# Nanobody mutations against flagellar protein FliL

The target is flagellar protein FliL from Glaciecola sp.

Target sequence: MELSMRLLFISLCTCLCLFHANPSLAEDEPAPVGYLSLDPEIVTNYVTGNSSRIGFLRIAIELMVSDLAMIPEAEHHLPLMRAVIIDVIGKKDEAQIKSLTGREALRLDILKELRMALKSELGEDVIKDLFFTKYLYNT

Starting nanobody, numbered sequentially along the chain: QVQLQESGGGLVQAGGSLRLSCKASGITVSEYIITWYRQAPGKERELVALILDIGMIDTVDSVKGRFTISRDNVQNTVYLEMNNLKPEDTAVYYCNAKLWGEEEEYWGQGTQVTVSS

All structures and binding effects here come from computation, not measurement.

## Trial 1: G101N

Problem: In the starting binder, G101 of CDR3 only grazes target L136. Is G101N worth making?

Solution: Probably, yes. A large gain in binding is predicted, and this design becomes the incumbent. N101 lies against target L136 and Y137 and hydrogen-bonds to the backbone of Y135 and Y137, also pairing backbone to backbone with Y137. This likely fastens CDR3 to the target strand. Binder E103 and E105 gain salt bridges to target K98 and R53, respectively, though some CDR2 packing is lost and binder K98 nears the like-charged R53.

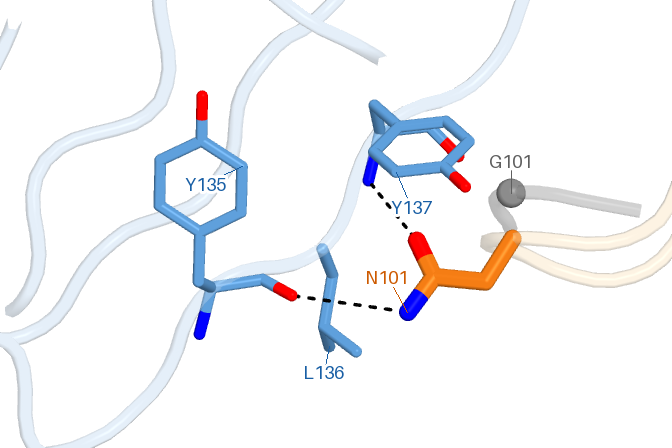
G101N by target Y135, L136 and Y137, with the old binder laid onto the new pose: old side chain gray, new one orange, target residues blue. Here and below, any dashes link polar atoms that lie close in one sampled model; the description keeps to bonds found in a majority of the models.

## Trial 2: N101L+E105Q

Problem: Binder N101 hydrogen-bonds to the target strand, and E105, also in CDR3, pairs with target R53. Does N101L+E105Q strengthen binding?

Solution: No, predicted binding gets much weaker, and the binder cannot be placed reliably. Leucine has no side-chain hydrogen bonds to offer and glutamine has no charge, so either mutation could be responsible.

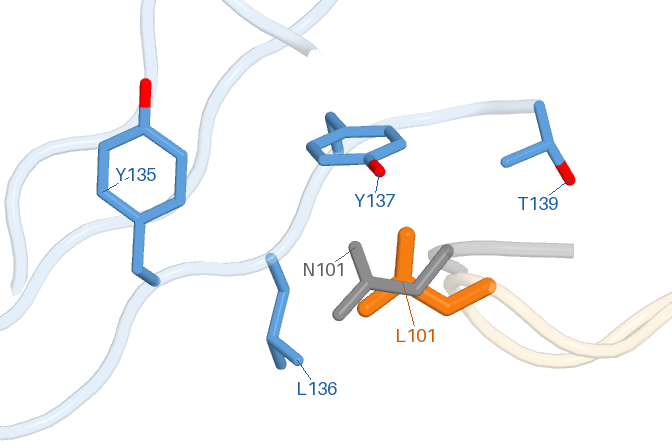
N101L with target Y135, L136, Y137 and T139.

## Trial 3: L50F

Problem: Binder L50, in CDR2, rests against target F56. How does predicted affinity change with L50F?

Solution: It falls. F50 still meets F56, and the backbone of binder L99 gains a hydrogen bond to target N138, but N101 loses its bond to target Y135. The larger ring may nudge the interface out of its preferred fit.

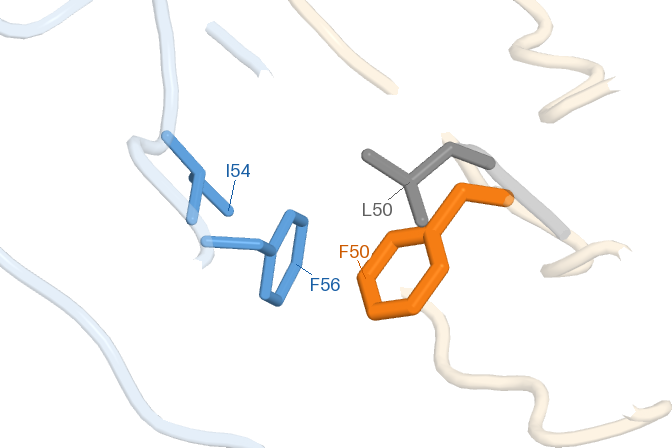
L50F with target I54 and F56.

## Trial 4: W100Y

Problem: Binder W100, in CDR3, spans target F56, R58, L136, Y137 and N138. Is W100Y a worthwhile swap?

Solution: Probably not; binding is predicted to fall sharply, with no dependable model of the complex. Tyrosine is aromatic too, but its single ring probably cannot cover the surface that tryptophan bridges.

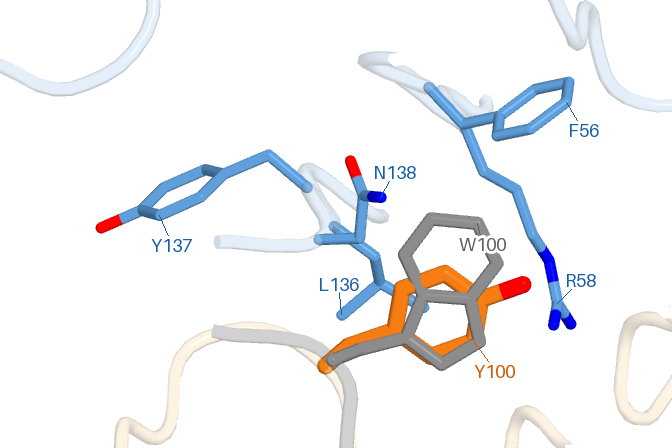
W100Y with target F56, R58, L136, Y137 and N138.

## Trial 5: K98R

Problem: Binder K98, in CDR3, hydrogen-bonds to the backbone of target T139 and sits near the positive R53. Does K98R strengthen binding?

Solution: No, modelled binding gets weaker. R98 keeps the T139 bond and is no longer close to R53, but binder E103 and E105 lose their salt bridges. A new bridge from binder E102 to target K98 and extra CDR2 packing apparently do not compensate.

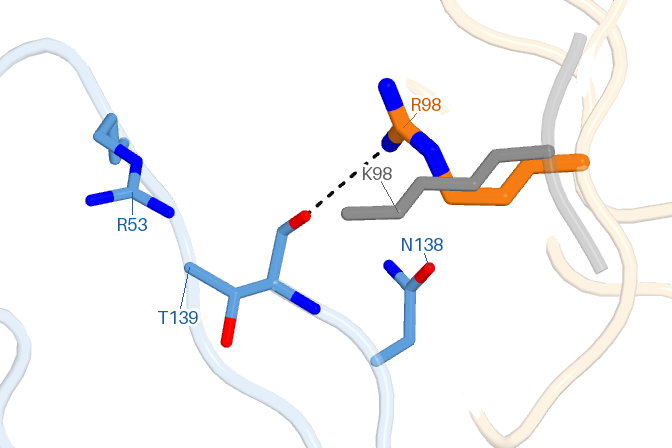
Binder K98R with target R53, N138 and T139.

## Trial 6: D53G+E105R

Problem: Binder D53, in CDR2, forms a salt bridge with target R58, as binder E105 does with target R53. Describe the change in predicted affinity from D53G+E105R.

Solution: Predicted affinity falls steeply, and the binding position becomes uncertain. One mutation removes an acid and the other reverses a charge beside an arginine. Both plausibly hurt, but their effects cannot be separated.

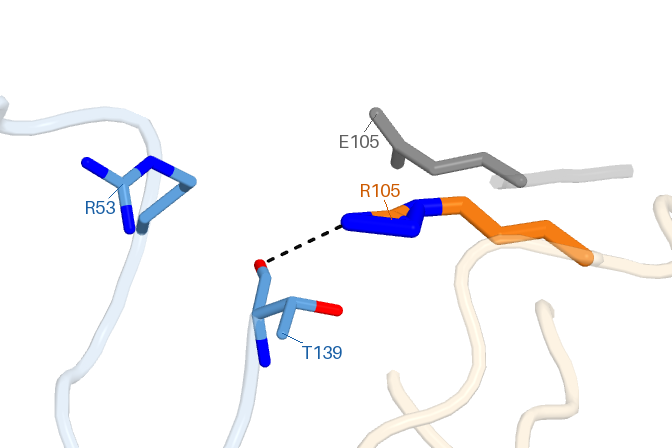
E105R with target R53 and T139.

## Trial 7: L52F+N101S

Problem: Binder L52, in CDR2, touches target F56, while N101 holds the backbone of target Y135 and Y137. Is L52F+N101S worth it?

Solution: Probably not; a large loss of binding is predicted, and no trustworthy arrangement emerges. Phenylalanine may crowd F56, or serine may be too short to replace asparagine's hydrogen bonds. Neither is tested alone.

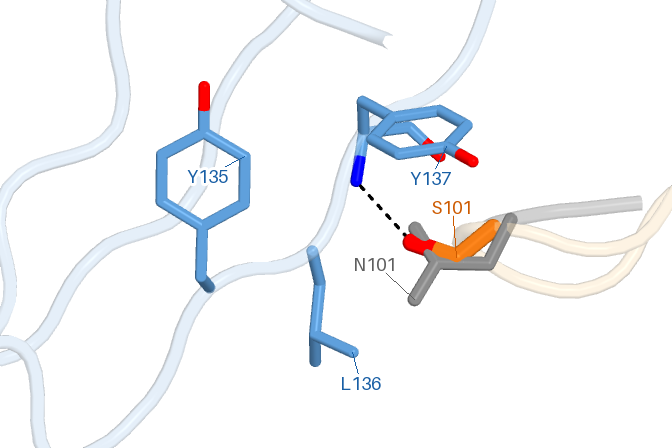
N101S with target Y135, L136 and Y137.

## Trial 8: D53Y

Problem: Binder D53 offers its negative charge to target R58. Does D53Y strengthen binding?

Solution: No, computed binding gets far weaker, and the complex cannot be modelled with confidence. Tyrosine can stack against arginine but cannot form a salt bridge. This single mutation suggests that the site needs the charge, a small side chain, or both.

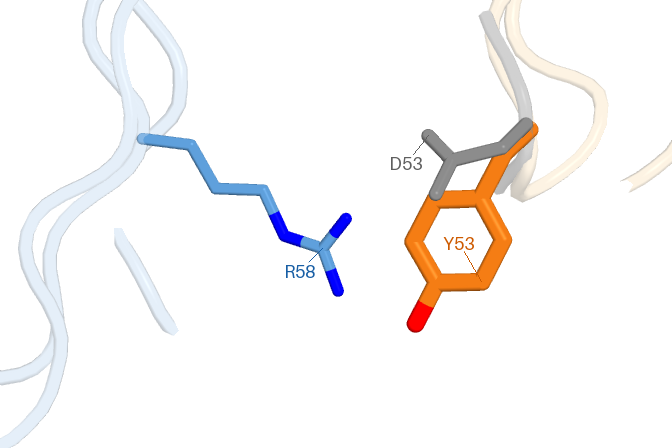
D53Y near target R58, with the variant laid onto the earlier design's pose.

## Trial 9: W100H

Problem: Binder W100 covers target F56, R58 and the stretch from L136 to N138. What does W100H do to predicted affinity?

Solution: It drops sharply, leaving the binder's placement in doubt. Histidine is smaller and more polar than tryptophan. Together with W100Y, this points to a need for a broad, largely nonpolar ring system.

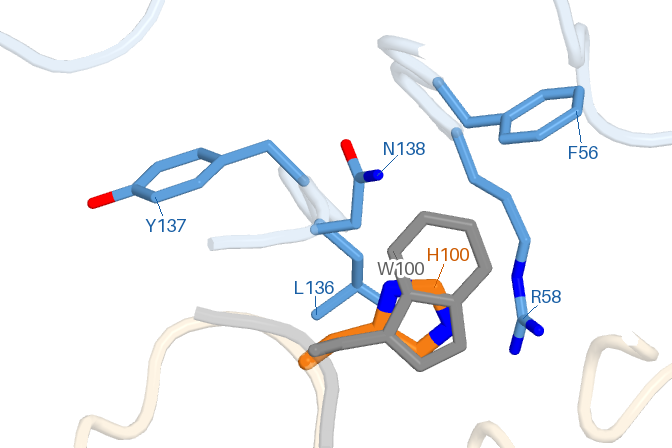
W100H with target F56, R58, L136, Y137 and N138.

## Trial 10: L50Y

Problem: Binder L50 makes a nonpolar contact with target F56. Is L50Y worth trying?

Solution: Probably not; binding is predicted to fall. Y50 keeps the contact, and the backbone of binder L99 again bonds to target N138, while binder E103 approaches the like-charged target E94. Both aromatic replacements fare worse, so ring bulk is a plausible shared cause.

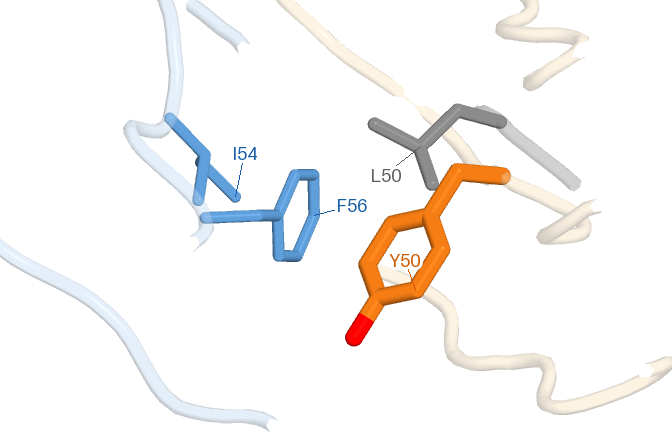
L50Y with target I54 and F56.

## Trial 11: L99Y+N101D

Problem: In the binder's CDR3, L99 brushes target N138 and N101 bonds to target Y135 and Y137. Does L99Y+N101D strengthen binding?

Solution: No, predicted binding gets weaker. Y99 makes no lasting contact. D101 keeps the backbone pairing and packing with Y137 but loses the other hydrogen bonds and the L136 contact, perhaps because aspartate lacks asparagine's amide donor. Binder E103 and E105 also lose their salt bridges, though some CDR2 packing returns. Either mutation may contribute.

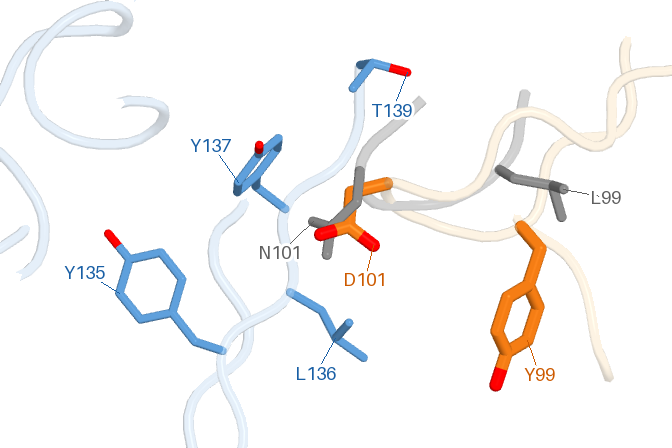
L99Y+N101D with target Y135, L136, Y137 and T139.

## Trial 12: D58E

Problem: Binder D58, in CDR2, makes only glancing contact with target I54 and F56. Describe the change in predicted affinity from D58E.

Solution: Predicted affinity rises, and D58E joins G101N in the incumbent. E58 settles against target F56. The charge is unchanged and no salt bridge appears, so the benefit probably comes from the extra methylene reaching the ring.

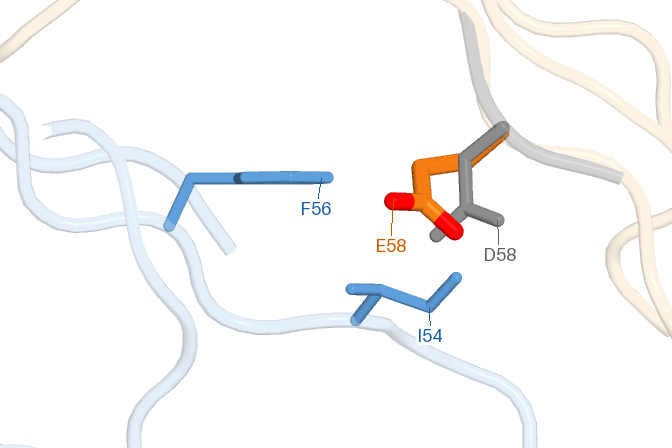
D58E with target I54 and F56.

## Trial 13: M56I

Problem: Binder M56, in CDR2, leans on target V43. Is M56I worth making?

Solution: Not for binding; essentially no change is expected, and the incumbent stays. I56 keeps the V43 contact, and binder I54 now touches target R58. Either hydrophobic side chain seems adequate beside the valine.

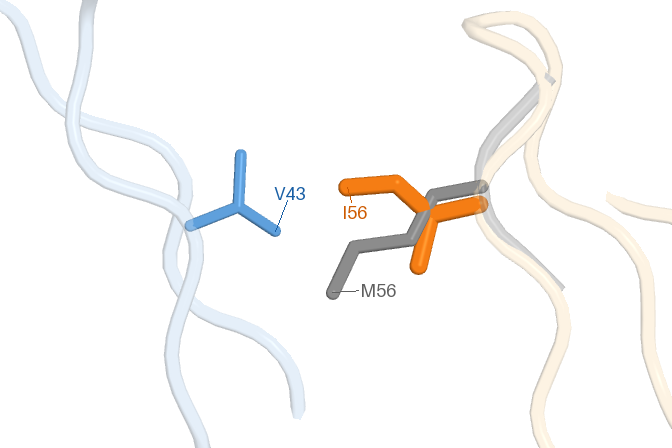
M56I with target V43.

## Trial 14: N101I+E103G

Problem: Binder N101 grips the target strand, and E103, also in CDR3, pairs with target K98. Does N101I+E103G strengthen binding?

Solution: No, modelled binding gets much weaker. Neither new residue keeps a stable target contact, and binder E105 loses its bridge to target R53. Added packing around target V43 and F56 apparently cannot replace these polar interactions, though the blame cannot be divided between the mutations.

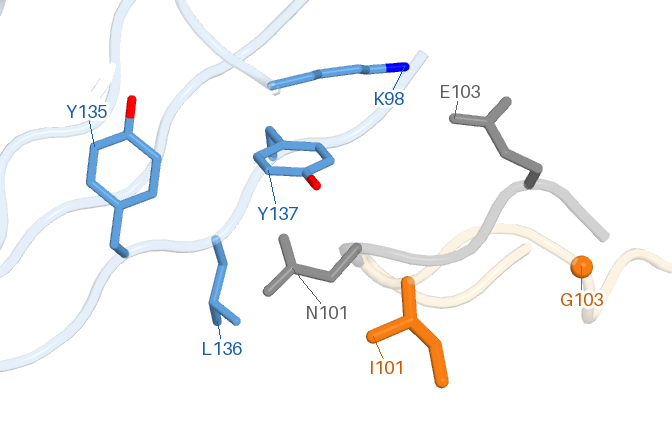
N101I+E103G with target K98, Y135, L136 and Y137.

## Trial 15: I33E

Problem: Binder I33, in CDR1, sits against target N138. How does predicted affinity respond to I33E?

Solution: It falls. E33 hydrogen-bonds to N138, the backbone of binder E102 bonds to target T139, and CDR2 gains some packing. However, binder K98 loses its T139 bond, and E103 and E105 lose their salt bridges. A charge here may cost more in lost hydration and CDR3 rearrangement than the new contacts repay.

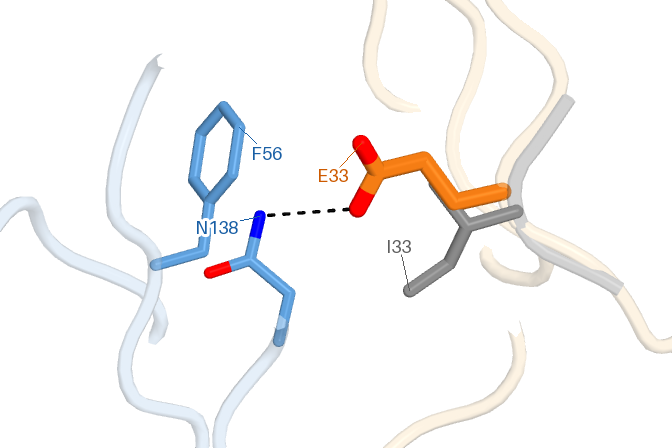
I33E with target F56 and N138.

## Trial 16: T28S

Problem: Binder T28, in CDR1, has no persistent contact with the target. Is T28S worth it?

Solution: Not for binding; it is expected to stay about the same, so the mutation is not kept. S28 also stays clear of the target, which probably explains the result. Binder M56 picks up a contact with target F56, without evident benefit.

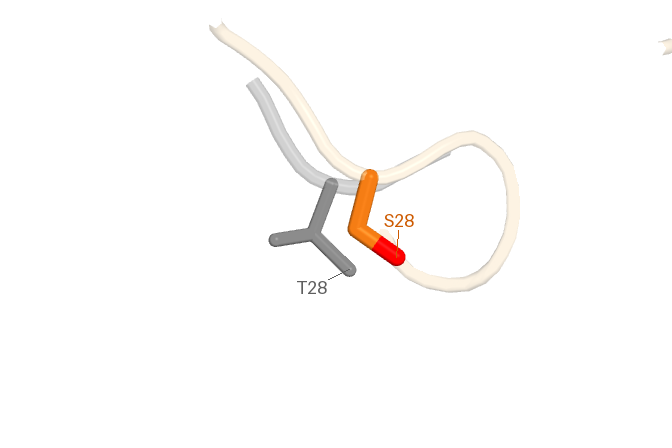
T28S, with no target residue close enough to draw.

## Trial 17: L99R

Problem: Binder L99 only skims target N138. Does L99R strengthen binding?

Solution: No, predicted binding stays about the same, and the incumbent keeps leucine. R99 touches N138 just as lightly. This side chain seems to contribute little to the interface, despite lying next to binder W100.

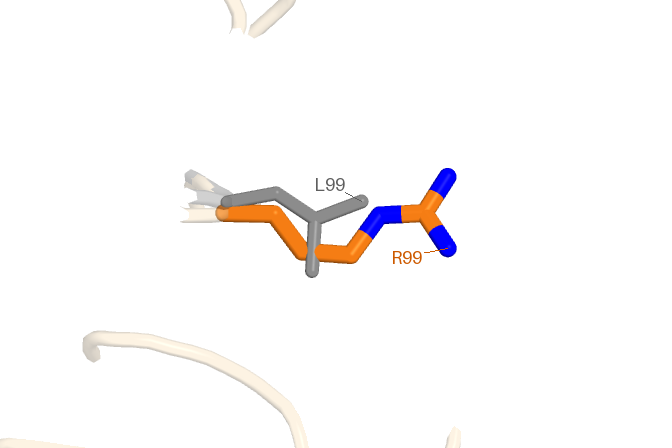
L99R, with no target residue close enough to draw.

## Trial 18: L50I+M56I

Problem: Binder L50 contacts target F56, and binder M56 contacts target V43. Describe the change in predicted affinity from L50I+M56I.

Solution: Predicted affinity rises, making this the incumbent. Both isoleucines keep those partners. The backbones of binder framework residues R45 and L47 gain hydrogen bonds to target S52, and binder I54 meets target R58. Since M56I alone changes little, the gain probably comes from L50I or the combination. Branching nearer the backbone may let the binder sit closer to the target loop.

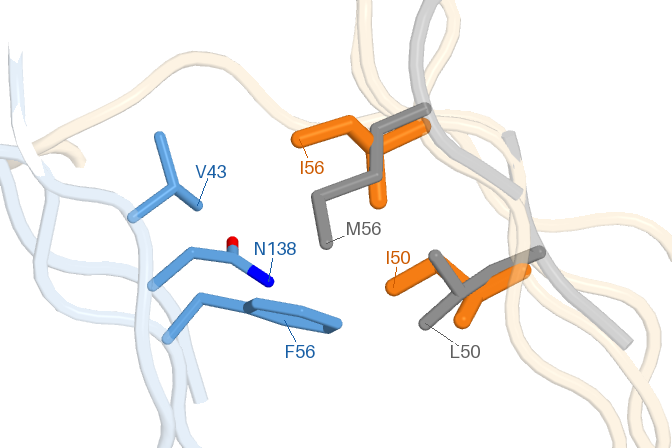
L50I+M56I with target V43, F56 and N138.

## The final design

The best design overall carries L50I+M56I+D58E+G101N. It is predicted to bind far better than the starting nanobody, and its interface is modelled with confidence.

Final sequence: QVQLQESGGGLVQAGGSLRLSCKASGITVSEYIITWYRQAPGKERELVAIILDIGIIETVDSVKGRFTISRDNVQNTVYLEMNNLKPEDTAVYYCNAKLWNEEEEYWGQGTQVTVSS

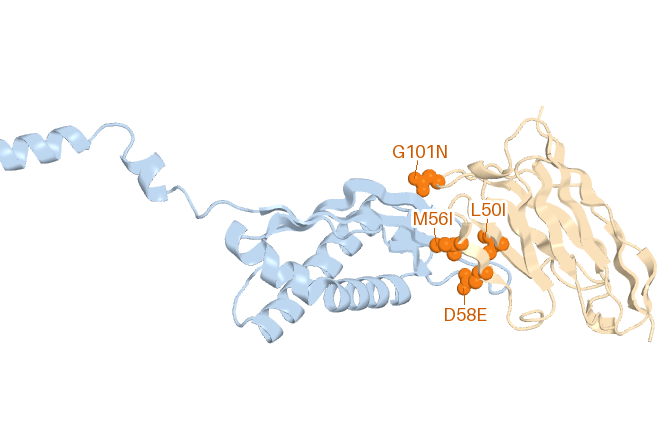
The final complex, with the target pale blue, the binder pale orange and the side chains that differ from the start as orange spheres.

## What this target wants from a binder

The predictions favor a CDR3 anchored on the target strand from Y135 to N138. Tryptophan at binder position 100 links that strand to target F56 and R58, and asparagine at 101 hydrogen-bonds to its backbone. Every variant replacing this asparagine fares worse, although each carries a second mutation.

Around target F56, they favor aliphatic packing from binder I50 and L52, plus the reach of glutamate at 58. Isoleucine suits binder position 33 beside target N138, and either isoleucine or methionine serves at 56 against target V43.

The target's arginines appear to want acidic partners: binder D53 for target R58 and, on less direct evidence, binder E105 for target R53. Lysine is preferred to arginine at binder position 98. The framework completes the modelled interface, with binder Y37, R45 and L47 engaging the target loop from S52 to I54.

The predictions argue against smaller rings at binder position 100, aromatics at 50, an acid at 33 and loss of the aspartate at 53. The single mutations tried at 28 and 99 offer no expected gain.